# Mutating a nanobody against GrpE

A phenylalanine in a loop of GrpE, the bacterial nucleotide exchange factor for DnaK, offers a binder an aromatic surface. The site around it also takes in strands and a stretch of helix.

Target sequence: MSEQKQEFENENAENSEHLQDENLQNIEDVEQNKLQKDYDELKDKYMRANAEFENIKKRMEKEKLSAMAYANESFAKDLLDVLDALEAAVNVECQDEISLKIKEGVQNTLDLFLKKLEKHGVALIKDEKEFDPNLHEAMFHVDSENHQSGEVVQVLQKGYKIADRVIRPTKVSVAK

Starting nanobody: EVQLVESGGGLVQAGGSLRLSCVASGILVILNVMAWYRQPPGNERDWVATIDNQKIMYADSVKGRFTVSRDNAKNTLYLQMNSLEPEDTATYYCWDLQNDIWGQGTLVTVSS

Predicted starting complex, target first:
């Protein structure tokens, strides 16, 4: 199957060269057809693999962004007890001047702590009169003249969210 | 570690009085929302009363008969129970809402 197949003098080498040329051309056609089929299969597999790779990359980038948005959830959840303690200390009733100044210092500390948490997407769940089972946990029911049945009467423990995810619901009492 | 230890339960005749104590360690009672719950035999725990810095709230079934108080120097929460009825028979529990910690409970039995 060498270059000696320069049988392009077909017109002068009648039947014998024509038959040999047809056989060699048939062999070349079969081999070229097989190579083309193999190439097409490989190209198709390559294109499918690239498409799959791009889909994996897009999914992984989406997962990375989500993980970054909620990275501090567990850490923030552990700190909520500290927020509760600071809030309780601020609400201690006192009348003497020194205690009032200490209480003011604790209030400023709580405010600063909340501001720092907000920079990382952690925010207080707003106090609302209407009970929302996605935001609130009802601990007990009480009579209240000023509330309709099922309304929030008292906030017992403040809830927090990170971005749009509740890390701790607000614990409330609700009207009978 | 946070611990709550209830005491003061016992047998009392209907119409009698009893005072329960809950001694706390690892927390300060004045800094936490504290509650009393009770579990009648064979039943779920029922809310009795809650105390925080702003107010004390009572279940309807105990209003006017039970009084919650605290002694901050002793870090102790109290439940004064007056005019006891057989329906008040239960194991009484102290609860710290912020830490979700329960005491072991103290049994109160009210005989007719």
């Amino acid at each position: 199957m060498s270059e000696q197949k320069q049988e392009f003098e077909n017109e002068n080498a009648e039947n014998s060269e024509h038959l040999q040329d047809e056989n060699l051309q048939n062999i070349e056609d079969v081999e070229q057809n097989k190579l083309q089929k193999d190439y097409d299969e490989l190209k198709d597999k390559y294109m499918r693999a690239n498409a799959e790779f791009e889909n994996i990359k897009k999914r992984m980038e989406k997962e990375k962004l989500s993980a970054m948005a909620y990275a501090n959830e567990s850490f923030a959840k552990d700190l909520l007890d500290v927020l509760d303690a600071l809030e309780a200390a601020v609400n201690v009733e006192c009348q003497d001047e020194i205690s009032l100044k200490i209480k003011e210092g604790v209030q400023n500390t709580l405010d600063l702590f909340l501001k720092k948490l907000e920079k990382h997407g952690v925010a207080l769940i707003k106090d609302e009169k209407e009970f929302d089972p996605n935001l609130h946990e009802a601990m007990f029911h009480v009579d209240s003249e000023n509330h309709q049945s099922g309304e929030v009467v008292q906030v017992l423990q403040k809830g927090y969210k990170i971005a749009d995810r509740v890390i701790r619901p607000t614990k409330v009492s609700v009207a009978k | 570690e946070v611990q709550l230890v209830e005491s003061g339960g016992g047998l009392v005749q209907a119409g009698g009085s009893l005072r329960l104590s809950c001694v706390a360690s690892g927390i300060l009672v004045i800094l936490n929302v504290m509650a009393w719950y009770r579990q009648p035999p064979g039943n779920e725990r029922d809310w009795v009363a809650t105390i925080d810095n702003q107010k004390i709230m009572y279940a309807d079934s105990v209003k006017g008969r039970f009084t919650v108080s605290r002694d901050n120097a002793k870090n102790t929460l109290y439940l004064q129970m007056n005019s006891l009825e057989p329906e008040d028979t239960a194991t009484y529990y102290c609860w710290d809402l912020q830490n979700d910690i329960w005491g072991q409970g103290t049994l109160v039995t009210v005989s007719s």

All structures and binding effects described here were computed, and none was measured. Numbering is sequential along each chain, rather than by an antibody scheme.

In the starting model, the binder's CDR1 lay against the target's Ala88, Ala89 and Val92, CDR2 against Phe140 and Gln154, and CDR3 against Met139 and Leu156. Each round mutated the current lead, initially this design. Mutated positions always belong to the binder.

## Round 1: Leu31Asn and Val33Ile

As a result of Leu31Asn and Val33Ile in CDR1, predicted affinity decreased. Leu31 had covered the target's Ala88 and Ala89, while Val33 only grazed Leu156. The variant could not be placed reliably, but polar asparagine was plausibly a poor partner for the alanines' methyl groups.

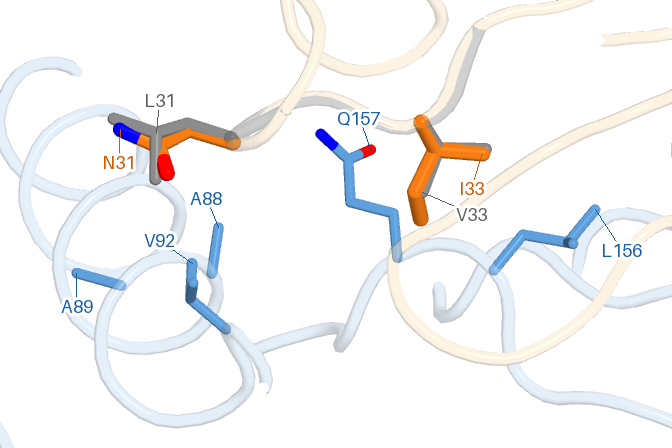
Leu31Asn and Val33Ile overlaid on the earlier pose near Ala88, Ala89 and Leu156, with old side chains gray, new ones orange and target residues blue. Dashes in these pictures mark polar contacts in a single prediction; the text counts only contacts that most of the models share.

## Round 2: Thr50Met and Lys55Ser

With Thr50Met and Lys55Ser in CDR2, the binder appeared to match the current lead in predicted binding. Methionine kept threonine's contact with the target's Phe140, which the binder's Tyr37 now also reached. Serine hydrogen-bonded to the target's Gln154, where lysine had simply rested. Neither mutation was kept.

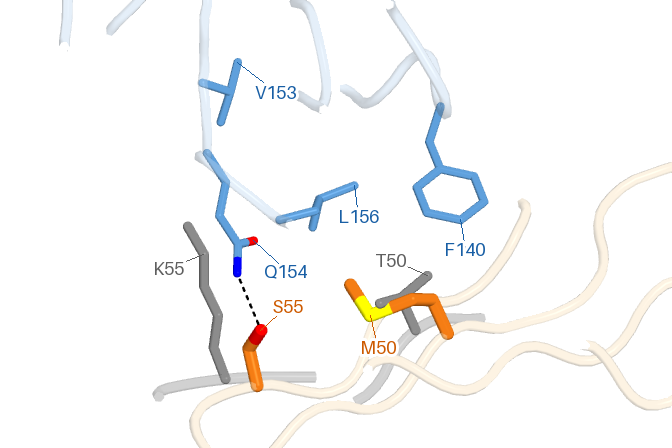
Thr50Met and Lys55Ser beside the target's Phe140 and Gln154.

## Round 3: Val33Ile and Met57Gln

Introducing Val33Ile and Met57Gln lowered predicted binding. Val33 had been at the edge of the target's Leu156, and Met57, in CDR2, had leaned on Val142 and Gln154. No dependable model of the complex emerged, leaving the cause open.

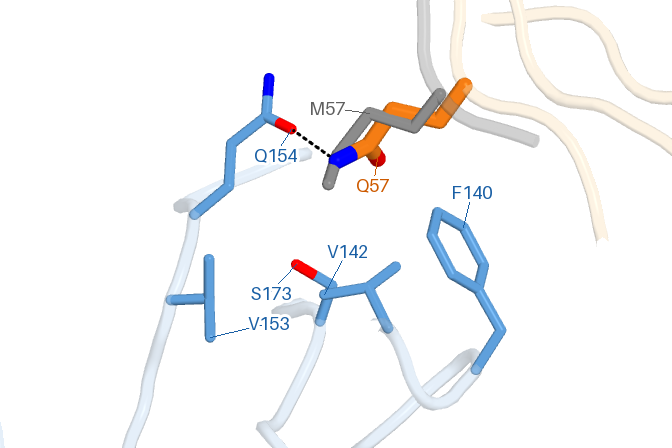
Met57Gln near the target's Phe140, Val142 and Gln154.

## Round 4: Gln54Glu and Met57Gln

With Gln54Glu and Met57Gln in CDR2, predicted binding improved, and the variant became the current lead. Gln57 preserved methionine's contacts, reached the target's Phe140 and hydrogen-bonded to Gln154 and Ser173. Glutamine has similar reach to methionine, and its amide probably suited these polar strand residues.

Position 54 went from brushing the target's Asn91 to lying against Glu93, while the binder's Asn53 lost its hydrogen bond to the target's Ala88 backbone. Since Met57Gln also featured in round 3, its effect may have depended on its partner.

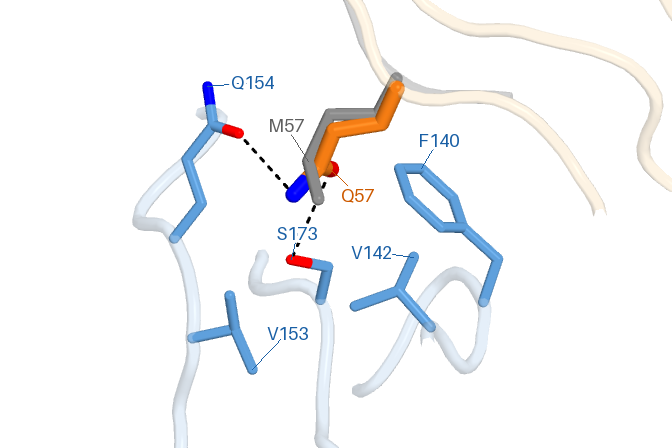
Met57Gln among the target's Phe140, Val142, Gln154 and Ser173.

## Round 5: Lys55Ser and Leu97Tyr

As a result of Lys55Ser and Leu97Tyr, predicted affinity fell sharply, and the binder's position became uncertain. Lys55 had touched the target's Gln154, and Leu97, in CDR3, had nestled among Leu156, Gln157 and Lys171. Serine had been tolerated in round 2, so suspicion fell on the fit of tyrosine's rigid ring.

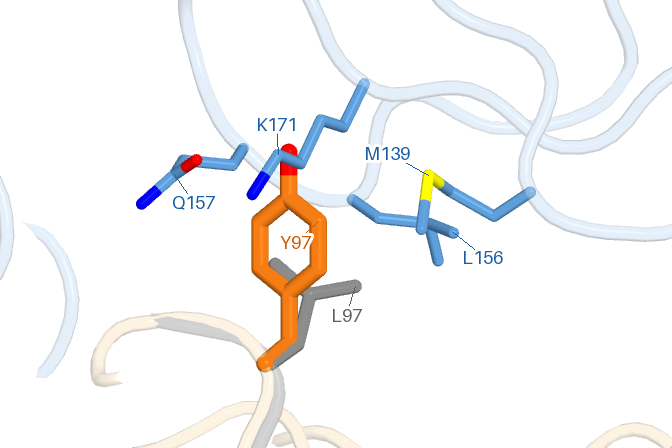
Leu97Tyr overlaid on the earlier pose near the target's Leu156, Gln157 and Lys171.

## Round 6: Lys55Asp and Leu97Ile

With Lys55Asp and Leu97Ile in place, the binder was predicted to fall far behind the current lead. Aspartate reversed the charge beside the target's Gln154, and isoleucine moved a branch toward the backbone where leucine had met Leu156. Without a trustworthy model, either could have been responsible.

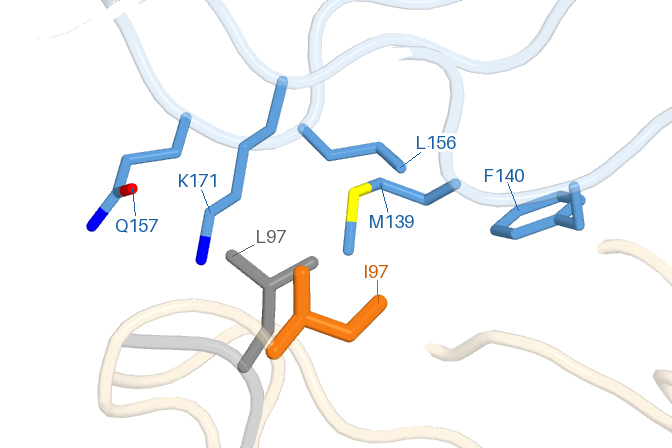
Leu97Ile near the target's Met139, Leu156 and Lys171.

## Round 7: Leu31Pro and Val33Leu

Introducing Leu31Pro and Val33Leu greatly lowered predicted binding and left no convincing pose. Leu31 had covered the target's helical alanines, and Val33 now sat against Leu156 in the lead. Proline may have distorted CDR1, or the longer leucine may have crowded the strand.

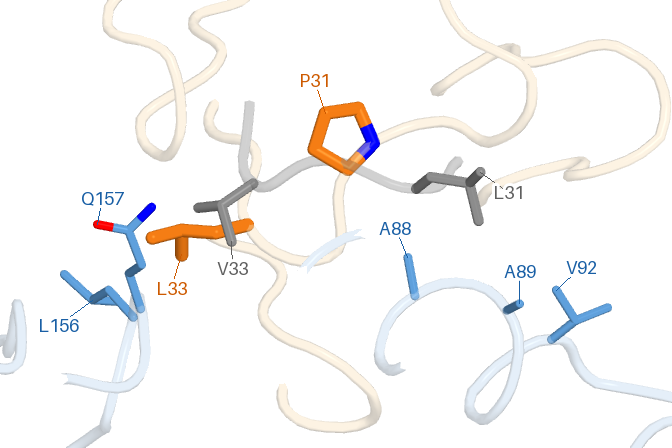
Leu31Pro and Val33Leu near the target's Ala88, Ala89 and Leu156.

## Round 8: Asn53Asp and Trp95Ser

With Asn53Asp and Trp95Ser, predicted binding weakened severely. Asn53 had rested on the target's Asn91, and Trp95, in CDR3, on Met139. No reliable complex was found, but serine removed a broad nonpolar surface and aspartate added negative charge near an acidic stretch, both plausible costs.

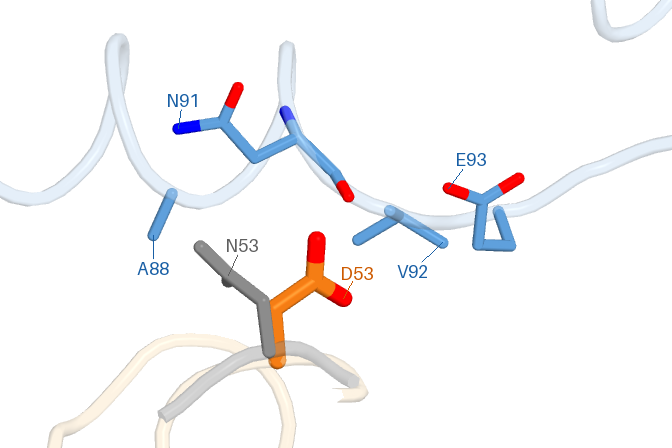
Asn53Asp overlaid on the earlier pose near the target's Asn91 and Glu93.

## Round 9: Val33Leu and Thr50Val

As a result of Val33Leu and Thr50Val, predicted affinity dropped steeply, with no well-defined pose. The original residues had met the target's Leu156 and Phe140, respectively. Methionine had been tolerated at 50 without a hydroxyl, and Val33Leu recurred from round 7, making leucine the likelier culprit.

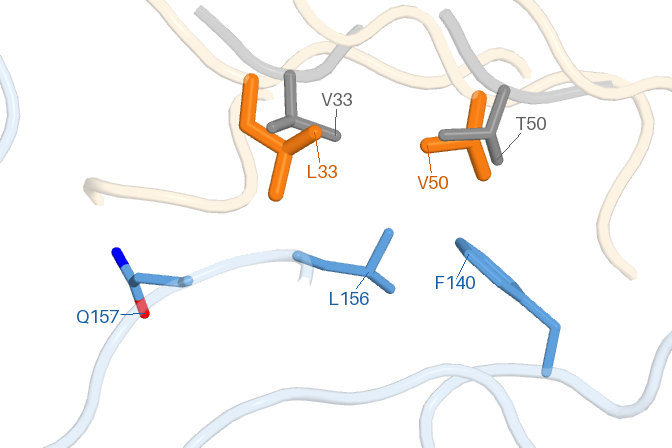
Val33Leu and Thr50Val near the target's Leu156 and Phe140.

## Round 10: Ile30Asp and Lys55Gln

With Ile30Asp and Lys55Gln in place, the modelled binder underperformed the current lead. Aspartate in CDR1 gave up isoleucine's contact with the target's Val92, while Gln55 hydrogen-bonded to Gln154.

CDR3 gained backbone hydrogen bonds to the target's Lys171 and Gln157, but contacts with Ala89, Glu93 and Ser173 disappeared. The new bonds apparently could not offset these losses and the uncovering of a hydrophobic residue.

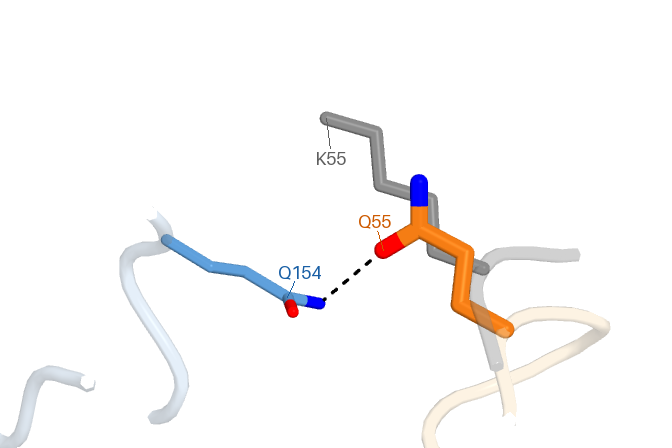
Lys55Gln beside the target's Gln154.

## Round 11: Asp52Lys and Gln98Asn

Introducing Asp52Lys and Gln98Asn raised predicted binding greatly, and the variant became the current lead. Asp52, in CDR2, had hydrogen-bonded to the target's Gln154. Lysine instead formed a salt bridge with Glu87, hydrogen-bonded to the backbone of Val155 and Leu156, and laid its chain against Leu156. Its long reach and positive tip suited a spot between an acidic helix and a strand's carbonyls.

In CDR3, Gln98 had pressed against the target's Asp84, whereas Asn98 only skimmed Asp81, Asp84 and Gln157. Lysine was thus the likelier source of the gain, although it was not tested alone.

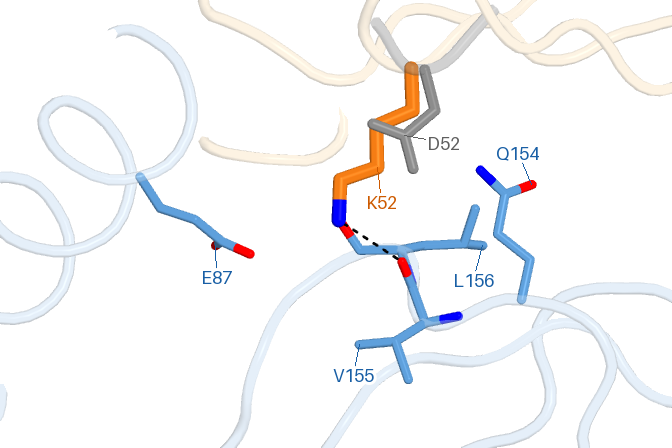
Asp52Lys among the target's Glu87, Gln154, Val155 and Leu156.

## Round 12: Leu31Phe and Asn99Leu

With Leu31Phe and Asn99Leu, predicted binding weakened. Phenylalanine kept leucine's contact with the target's Ala88 and added Val92, while position 99 in CDR3 made no lasting contact either way. The binder's Lys52 lost its hydrogen bond to Leu156, and its Glu54 left Glu93, suggesting that the larger ring had nudged CDR2.

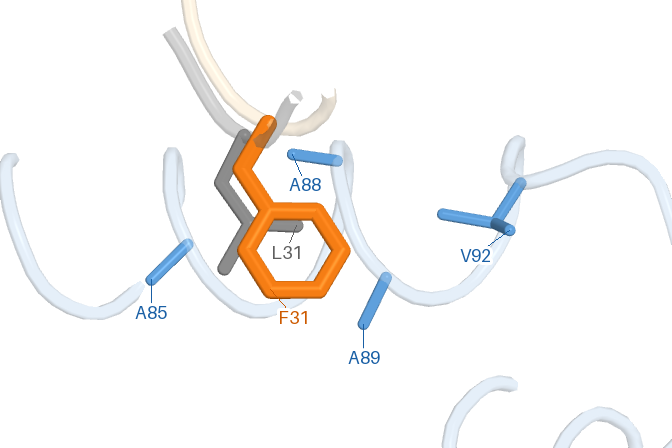
Leu31Phe near the target's Ala88 and Val92.

## Round 13: Leu31Ile and Leu97Ile

As a result of Leu31Ile and Leu97Ile, predicted affinity decreased sharply. Ile31 reached the target's Ala85 as well as Ala88. Ile97 kept leucine's contact with Met139 but no longer nestled among Leu156, Gln157 and Lys171, making only a backbone hydrogen bond to the last.

The binder's Tyr37 and Asn98 gained contacts, but CDR2 slipped from the target's Glu93 and Val142, and Lys55 left Gln154. Together with round 6, this suggested that shape at 97 mattered beyond hydrophobicity.

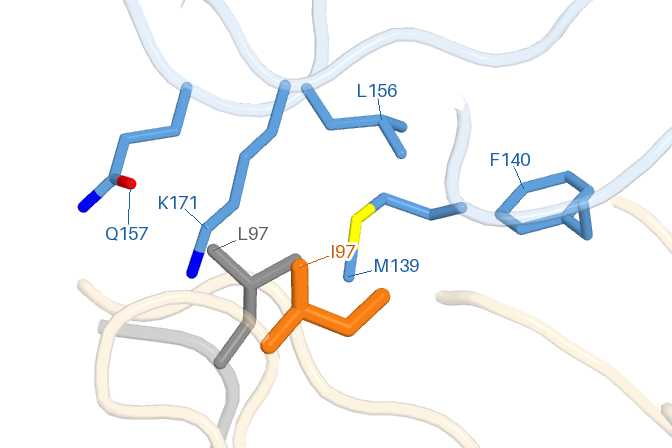
Leu97Ile among the target's Met139, Leu156, Gln157 and Lys171.

## Round 14: Val33Ile and Lys55Gly

With Val33Ile and Lys55Gly in place, the binder appeared to equal the current lead in predicted binding, and neither was kept. Position 33 shifted from the target's Leu156 to Gln157, and glycine abandoned Gln154.

The binder's Asn53 regained its bond to Ala88. Its Glu54 traded Glu93 for a hydrogen bond to Asn91, approaching the like-charged Glu87, and its Gln57 left Val142. Gains and losses seemingly cancelled, so isoleucine at 33 was not always costly.

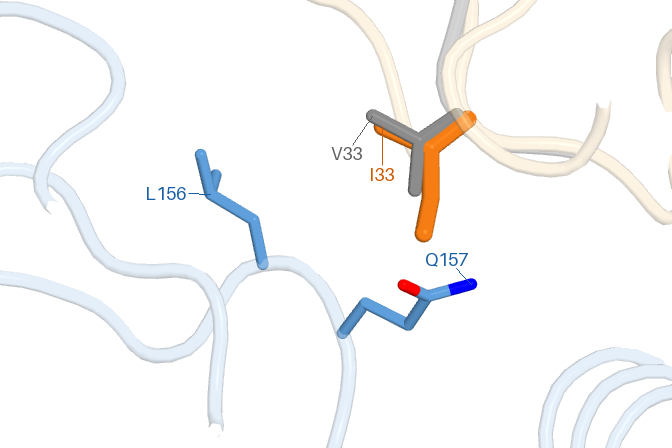
Val33Ile beside the target's Leu156 and Gln157.

## Round 15: Lys52Thr and Gln57Met

Introducing Lys52Thr and Gln57Met lowered predicted binding substantially. Short, neutral threonine lost the salt bridge to the target's Glu87 and the backbone hydrogen bonds, only grazing the strand. Methionine still touched Phe140 and Gln154 but lost Val142 and the hydrogen bonds to Gln154 and Ser173. Stripping these polar links probably explained the drop.

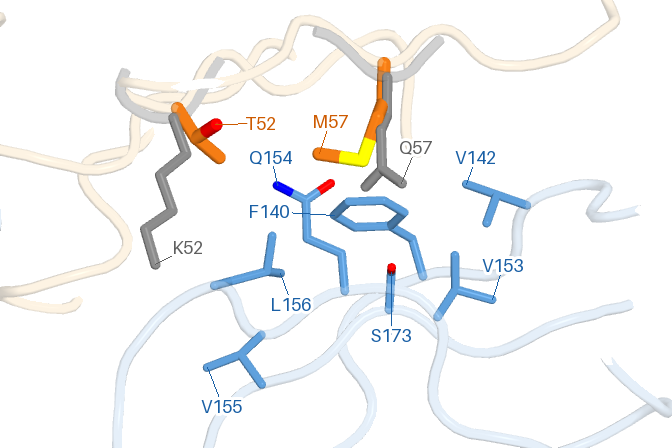
Lys52Thr and Gln57Met near the target's Phe140, Gln154, Leu156 and Ser173.

## Round 16: Lys52Trp and Gln57Thr

With Lys52Trp and Gln57Thr, predicted binding deteriorated badly, and no credible pose remained. Bulky, uncharged tryptophan could not replace lysine's salt bridge to the target's Glu87, and threonine was probably too short to span Phe140, Gln154 and Ser173 as glutamine had.

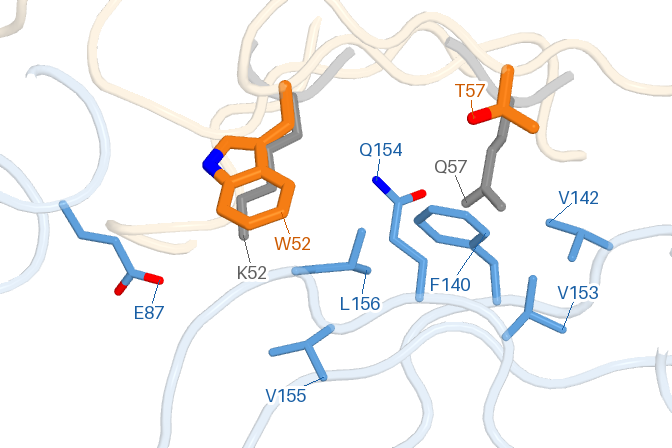
Lys52Trp and Gln57Thr near the target's Glu87, Phe140 and Gln154.

## Round 17: Val33Trp and Asn53Met

As a result of Val33Trp and Asn53Met, predicted affinity plunged. Val33 had fitted against the target's Leu156, while Asn53 only brushed Asn91. The complex could not be modelled with confidence, though tryptophan may have exceeded the room available at 33.

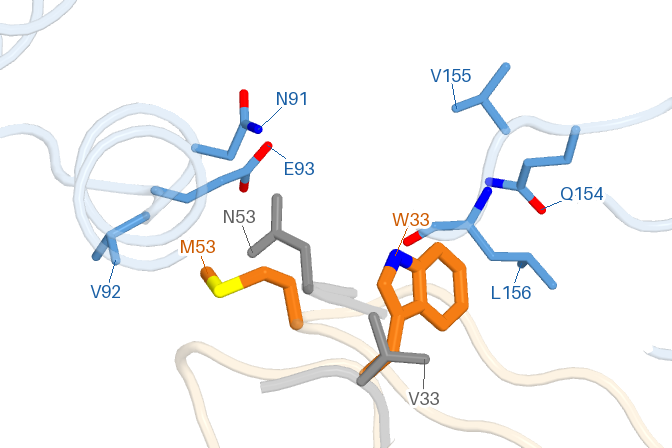
Val33Trp and Asn53Met near the target's Leu156 and Asn91.

## The final design

The round 11 design was the best overall, carrying Asp52Lys, Gln54Glu, Met57Gln and Gln98Asn. It was predicted to bind far better than the start, with moderate confidence in the modelled interface.

Final sequence: EVQLVESGGGLVQAGGSLRLSCVASGILVILNVMAWYRQPPGNERDWVATIKNEKIQYADSVKGRFTVSRDNAKNTLYLQMNSLEPEDTATYYCWDLNNDIWGQGTLVTVSS

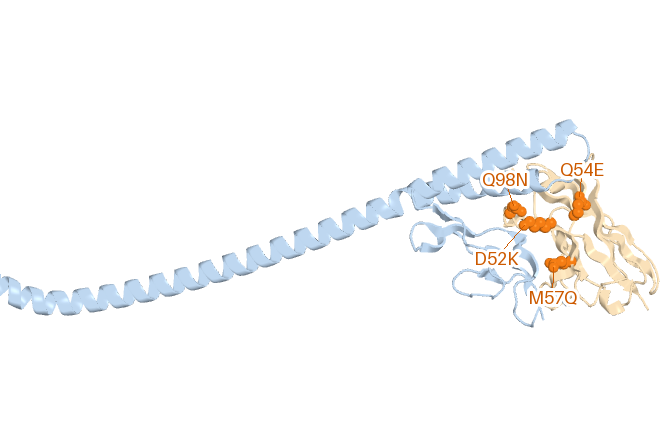
The final complex, with GrpE pale blue, the nanobody pale orange and side chains that differ from the start as orange spheres.

## What GrpE wants from a binder

The predictions favored a long, positive side chain at binder position 52, linking the target's Glu87 to the Val155 and Leu156 backbone, and a glutamine at 57 reaching Gln154 and Ser173. Around these, they favored nonpolar cover: Ile30 on the target's Val92, Leu31 on Ala88, a compact Val33 on Leu156, Trp95 on Met139, and Leu97 between Met139 and Leu156. The binder's Trp47 and Thr50 covered Phe140, and its Asp60 paired with Lys176, although Trp47 and Asp60 were never varied.

Position 55 accepted serine or glycine in some pairings, and 50 accepted methionine. The models disfavored designs that replaced Leu31 or Leu97, put leucine or tryptophan at 33, or made 30 or 95 polar. Because the mutations came in pairs, each of these preferences remains an inference.